Designing a minibinder against a TonB C-terminal domain-containing protein

The target is a TonB C-terminal domain-containing protein from Pseudomonadota.

Target sequence: MSMIRTLLFCLALAGTGAPALAAGRPGEKPVETLTRHGKWLVDYSRDACNLAAQMGEGKTSVIVRFTRYEPGDVFDLSVYGDRFRTDGVKVEGTADFGIAEKPVAIDGLSGDAGKLRAMFFSGVRLDGWERKGKGDLVPRITPEQEARATGMTLAIRGKRPVRLEFGSLGKPLAEMRKCMDALVTSWGYDAAQQAAGLRPVSAITSPGGWLSSNDYPPGALSGGHNGLVQIRLDVDPEGKVAGCFVLARTSPDDFADITCRAVARRARLQPALDAQGKPMRSFWVVKVHWLAG

Starting binder sequence: SKEEEKKFFKIIIIIFYMEYGGLDEDKVEKYLDDNLDELVTKFEDAEDEEEANKALNEFMKDKNDYLKKTFGLPPNYTKKFETLA

A model of the two together, with the target as the first chain:
């Protein structure tokens, strides 16, 4: 108890970016704390919105990145720094933003971003909500909840936990929504019309059936190469694919062209409905995993 | 510090542009090393966030021209940065 208060007090006073160590429960590794150095950066990219900051300074610093490819409350979480070196490709852990009742389970991949070690976690929400039933309504994350998220404790299996103290996410995530409105507008949609729709695009047939083993590039298959491709489909009011765009992909890339070709040819989709229940032009953003095994 | 700020911009730009491959990271890093000092000075000397963002976005325009000339059409441009306290 008192050591938790001491850690919180030290975090409240940490303006230098130096890590602070705190004792946790007996038998657990201490949580290292890094404080945001400098400003948040919101990147209005052509194909995504990114929110990034430096945590700490020098060789032990971490870069944290939140990425959105579409409107909503889900983001990809990326962390960069030497501390994220690992022997395996798959990583598991929790992220605690102080919003959910318990730390949010996250699963991801380790890799490199240029010369930096990185970990990439898809489909993260501040509140840890997970769909349990097909008809479940997706809860909204309120501005008040965003404002209460002032940091993230990241606990990766097999690694020392780290606390990233970055300040309230209220203003950064409001700016991310401005970026997302601009992105949707750049795709040729009215962002308010899309947000007011009664139903988004949905799959009629299982997306797994839209790809076959014959689509796997032979060189990638024989080499055991896996890949991730993030795509956006433009979907017309009849539910037909009117366009396919690669938003992100793993490197080296064997998969981007075949992903769009296969999905555009084989997808079976229900169109989105506008606020009056009429079919409308809309988009569907999906991440495709290519697994050689 | 100016050194930390330069490091941050270099890393972020490399991260955002290396997602697609086909770019020579060493050439991009050299370009950034040669051209970020002026940006960092303007960014740190700026009187408010609007002035800082203007300097950053002018640099981003020049960088995009470099990438187009050197590598063709890069797959994932930054259109602009916005910074927040």

All structures and effects described here are predictions, not measurements, and real binding may differ.

The first design changes binder Phe8 to Tyr, and computed binding goes down. In the first helix, Phe8 lies against the target's Leu41, Ala53 and Gln54, whereas tyrosine keeps only Gln54. The added hydroxyl probably suits this largely nonpolar patch poorly, and Phe8 stays.

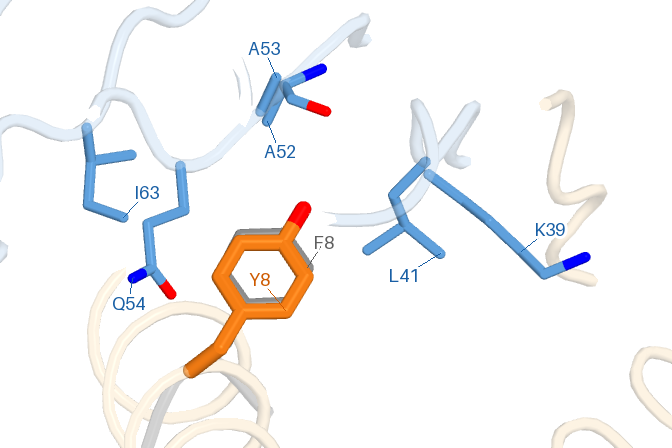
Phe8 to Tyr, with the old side chain gray, the new one orange, and target residues including Leu41, Ala53 and Gln54 blue. Dashes in these pictures mark polar contacts in a single prediction; the text counts only contacts that most of the models share.

Changing binder Phe43 to Tyr has a positive predicted effect. This second-helix residue goes from resting against the target's Lys39 to only grazing it, so the contacts do not explain the gain. Tyr43 is carried forward.

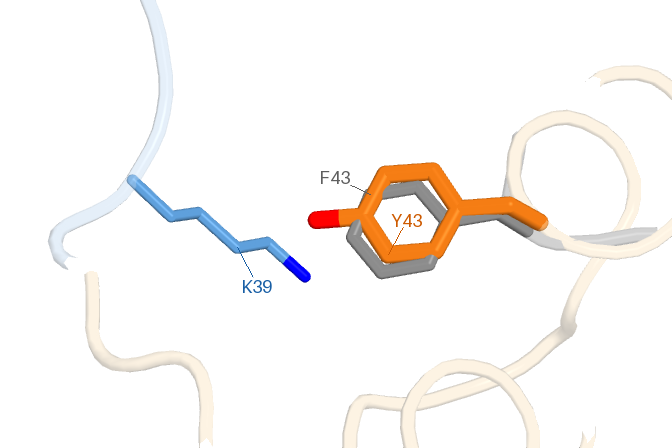
Phe43 to Tyr beside target Lys39.

With binder Asp26 to Met, the design scores below the best design so far. Methionine cannot replace the aspartate's salt bridge to target Lys115, and neighboring binder Glu25 also loses its hold on target Gly114 and Lys115. Negative charge seems to help secure the second helix against this loop, and Asp26 is retained.

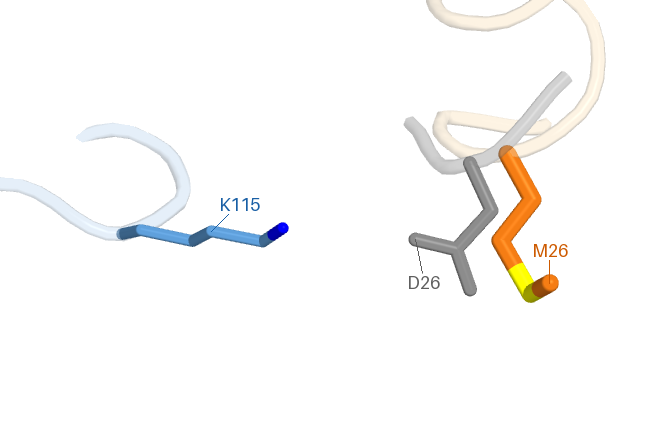
Asp26 to Met beside target Lys115.

The next design combines Ile15 to Leu, Asn76 to Asp, Tyr77 to Phe and Leu84 to Val in the binder, and computed binding is essentially unchanged. Leu15 adds a contact with target Ala113, and Val84 with target Lys171. Meanwhile, binder positions 76 and 77 lose their hydrogen bonds to the target's Ser45, Arg46 and Asp47. Gains and losses may cancel, and none of these substitutions is kept.

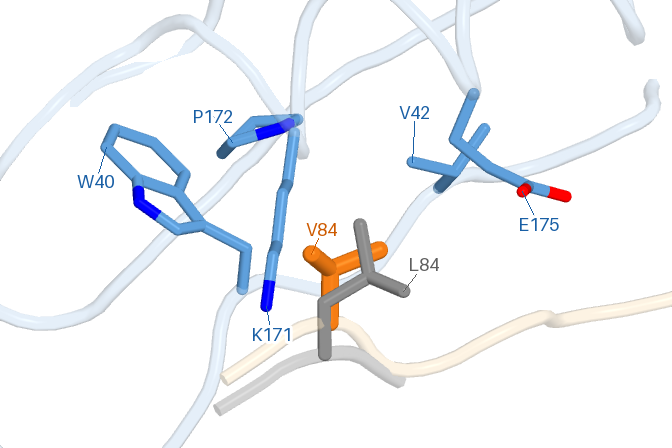
Leu84 to Val among target Trp40, Val42, Lys171, Pro172 and Glu175.

Made alone, binder Leu84 to Val scores about level with the best design so far. Valine preserves the backbone hydrogen bond to target Trp40 and the contacts with target Pro172 and Glu175, while also reaching Lys171. Either aliphatic side chain appears adequate in this arrangement, and Leu84 remains.

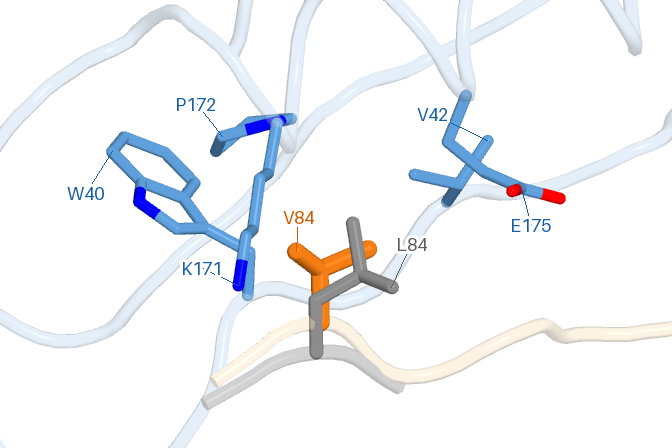
Leu84 to Val alone, with target Trp40, Lys171, Pro172 and Glu175.

Next comes binder Lys80 to Val, and computed binding goes up. Lys80, in the binder's strand, pairs through its backbone with target Tyr44. With valine the pose shifts: position 80 sits against target Lys39 and Leu41, and binder Tyr77 takes over the pairing with Tyr44. The strand has thus changed register, sliding along its partner. Valine's branched, nonpolar side chain favors strands and may prefer this place beside Leu41. The first helix also gains contacts with target His37, Ala52 and Ala113, although binder Glu25 lets go of target Lys115. Val80 is carried forward.

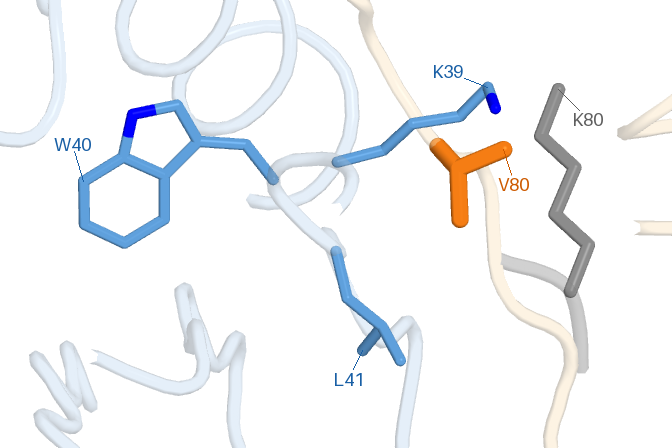
Lys80 to Val near target Lys39, Trp40 and Leu41, with the old binder laid onto the new pose.

Together, the binder substitutions Phe8 to Pro, Glu49 to Gly, Pro74 to Ala and Tyr77 to Glu have a strongly negative predicted effect. Pro8 gives up the ring's contacts with target Leu41, Ala53 and Ile63, and proline tends to disrupt helices. Gly49 loses a salt bridge to target Lys171, Ala74 leaves target Arg46, and Glu77 no longer pairs with target Tyr44. Any of these losses could contribute, and the whole set is dropped.

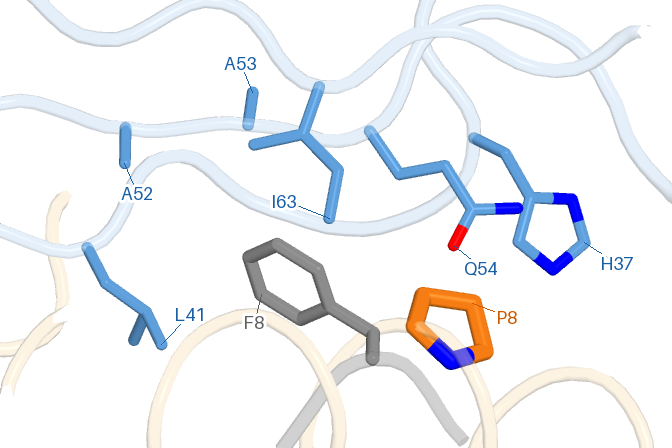
Phe8 to Pro with target His37, Leu41, Ala53, Gln54 and Ile63.

Changing binder Pro75 to Met sends computed binding sharply down. The proline, in the loop before the strand, only brushes target Arg46, and methionine finds no lasting contact. Yet the pose moves, and the salt bridge from binder Glu49 to target Lys171 disappears. Proline's rigidity may help position the strand, so its value could be indirect. Pro75 stays.

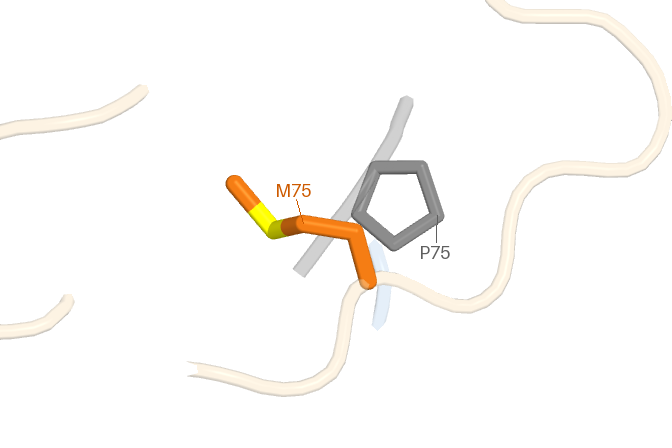
Pro75 to Met, with no target residue close enough to be drawn.

A design with Glu5 to Asp, Ile12 to Gln, Tyr20 to Asn and Ala85 to Asp in the binder scores above the best design so far. Asp85 settles closer against target Gly167, binder Phe8 gains target Ala52, and binder Glu25 recovers its hydrogen bond to the backbone of target Lys115. The other substitutions loosen contacts: Asp5 and Asn20 lose hydrogen bonds to target His37 and Arg46, respectively, and Gln12 only skims the patch around Ala52. No single substitution can be credited, and all four are carried forward.

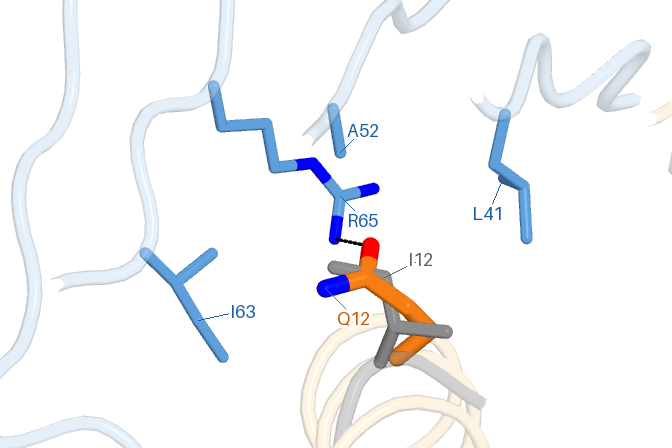
Ile12 to Gln among target Leu41, Ala52, Ile63 and Arg65.

When the binder receives Glu25 to Arg, Tyr43 to Asn, Val80 to Ile and Glu82 to Arg, computed binding goes far down. Arg25 loses target Gly114 and Lys115, plausibly through charge repulsion, and Asn43 loses a faint contact with target Lys39. Position 82 trades its salt bridge with Lys39 for one with target Glu175. The strand also returns to its starting register, with Ile80 paired to target Tyr44 and Arg82 to target Val42. That return may be costly, though the causes cannot be separated. None is kept.

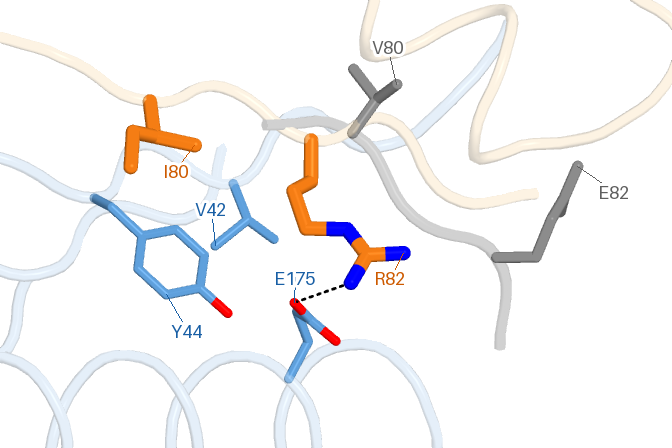
Glu82 to Arg and Val80 to Ile near target Val42, Tyr44 and Glu175, with the old binder laid onto the new pose.

Binder Leu84 to Val is now made in the current background, and it scores far below the best design so far. Here Leu84 has no stable target contact, while valine pairs with target Trp40 and nestles against Lys171, Pro172 and Glu175. The pose shifts accordingly, and binder Tyr77 exchanges target Tyr44 for its former partner, Arg46. A substitution that is neutral in the starting register seems harmful here because it draws the strand back there. Leu84 is retained.

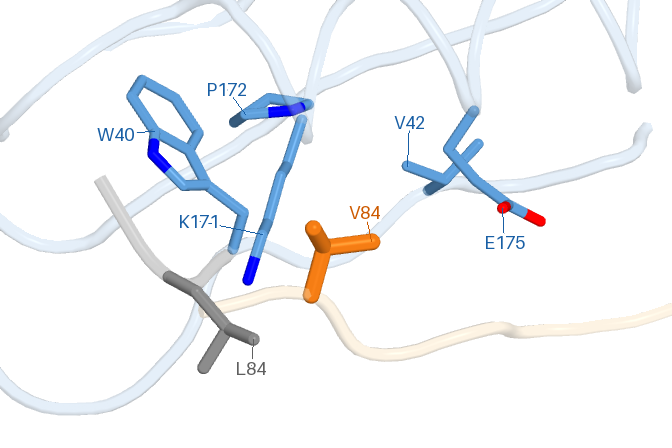
Leu84 to Val near target Trp40, Lys171, Pro172 and Glu175, with the old binder laid onto the new pose.

For binder Glu82 to Val, the predicted effect is negative. Glutamate forms a salt bridge with target Lys39 and, through its backbone, a hydrogen bond with target Lys171. Valine instead pairs with target Val42, as arginine does at this position. Both results suggest that the acidic side chain helps hold the newer register, and Glu82 stays.

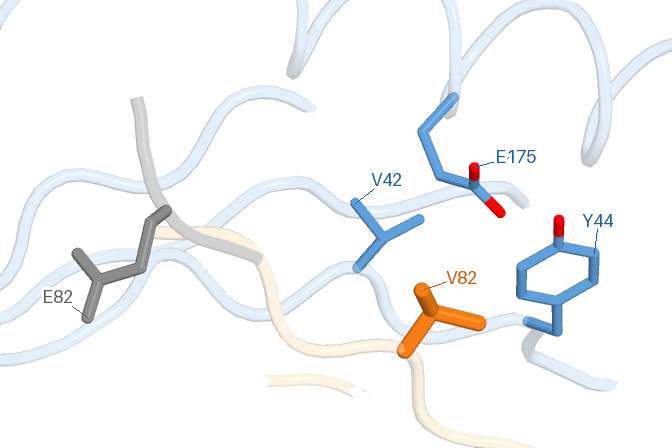
Glu82 to Val near target Val42, Tyr44 and Glu175, with the old binder laid onto the new pose.

With Glu49 to Asn in the binder's third helix, computed binding goes steeply down. Glutamate lies at the edge of contact with target Lys171, whereas asparagine hydrogen bonds to target Lys39. Again the strand slips, and binder Val80 replaces Tyr77 opposite target Tyr44. The new hydrogen bond may stabilize the less favorable pose. Glu49 is kept.

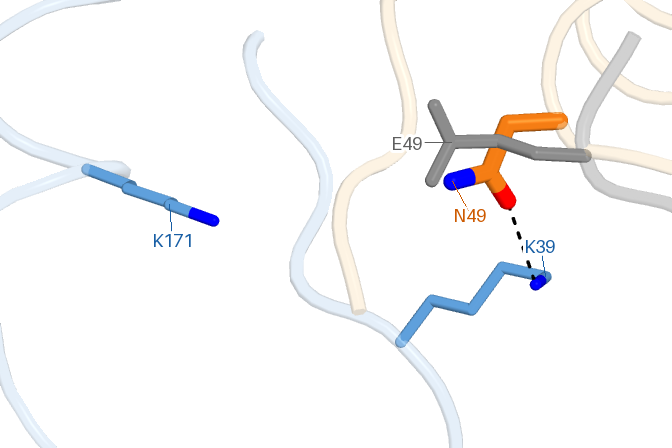
Glu49 to Asn with target Lys39 and Lys171.

Combining Met18 to Asn, Glu25 to His, Asp26 to Trp and Asp85 to Trp in the binder gives a design that scores far below the best design so far. It cannot be placed reliably on the target, so its contacts are unknown. Removing the acidic side chains that engage target Lys115 is a plausible cause, but the other substitutions may also matter. All are discarded.

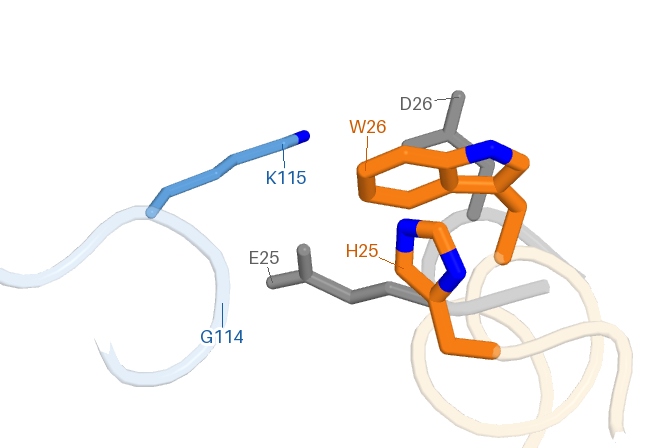
Glu25 to His and Asp26 to Trp near target Gly114 and Lys115, with the variant laid onto the earlier design's pose.

Binder Tyr77 to Phe has a negative predicted effect. Phenylalanine maintains the backbone pairing with target Tyr44 and even adds packing against it, so the contacts offer no clear reason to prefer the hydroxyl. Tyr77 remains.

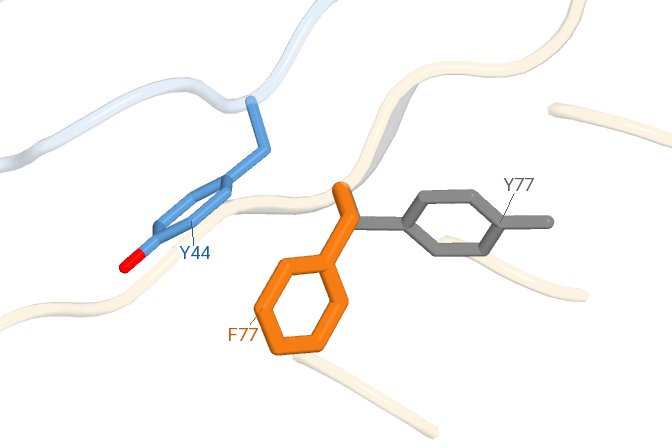
Tyr77 to Phe beside target Tyr44.

Changing binder Gly21 to Ser brings computed binding down. Both residues make only marginal contact with target Ser251. The loop after the first helix may need glycine's backbone freedom, although the contacts do not show this. Gly21 stays.

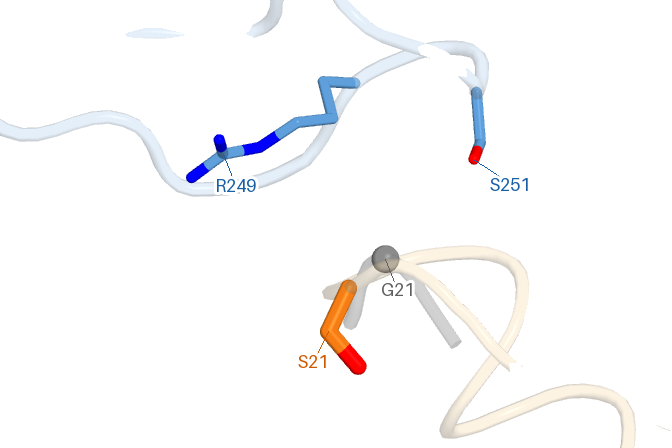
Gly21 to Ser near target Arg249 and Ser251.

The best design overall carries Glu5 to Asp, Ile12 to Gln, Tyr20 to Asn, Phe43 to Tyr, Lys80 to Val and Ala85 to Asp. It scores far above the starting binder, and its interface is predicted with confidence.

Final binder sequence: SKEEDKKFFKIQIIIFYMENGGLDEDKVEKYLDDNLDELVTKYEDAEDEEEANKALNEFMKDKNDYLKKTFGLPPNYTKVFETLD

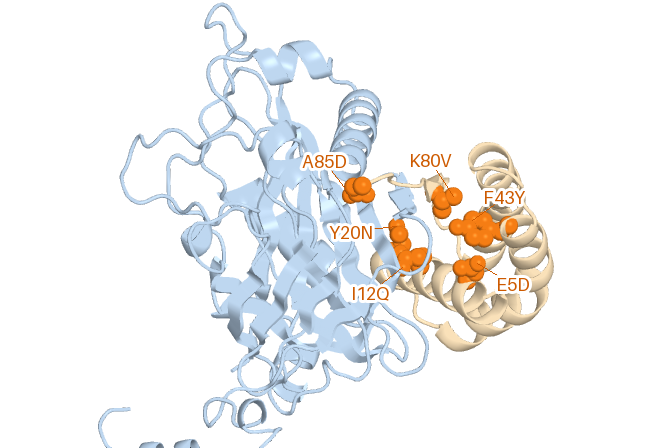
The final complex, with the target pale blue, the binder pale orange, and side chains that differ from the start as orange spheres.

The predictions favor a first helix that sets Phe8 into the target patch of Leu41, Ala52, Ala53 and Ile63. Binder Ile11 and Ile15 extend this packing, and binder Glu19 forms a salt bridge with target Arg65, though none of these is tested alone. On the second helix, acidic side chains at positions 25, 26 and 29 complement the target's Lys115 loop, with the clearest evidence for Asp26.

The favored strand register pairs binder Tyr77, Lys79 and Phe81 with target Tyr44, Val42 and Trp40, respectively. It appears to be supported by a small branched valine at binder position 80, glutamates at 49 and 82, and a rigid Pro75. The predictions also prefer keeping the binder's Gly21, Tyr43, Tyr77 and Leu84. They argue against a hydroxyl on the Phe8 ring, against removing negative charge near target Lys115, and against substitutions that win local contacts while returning the strand to its starting register.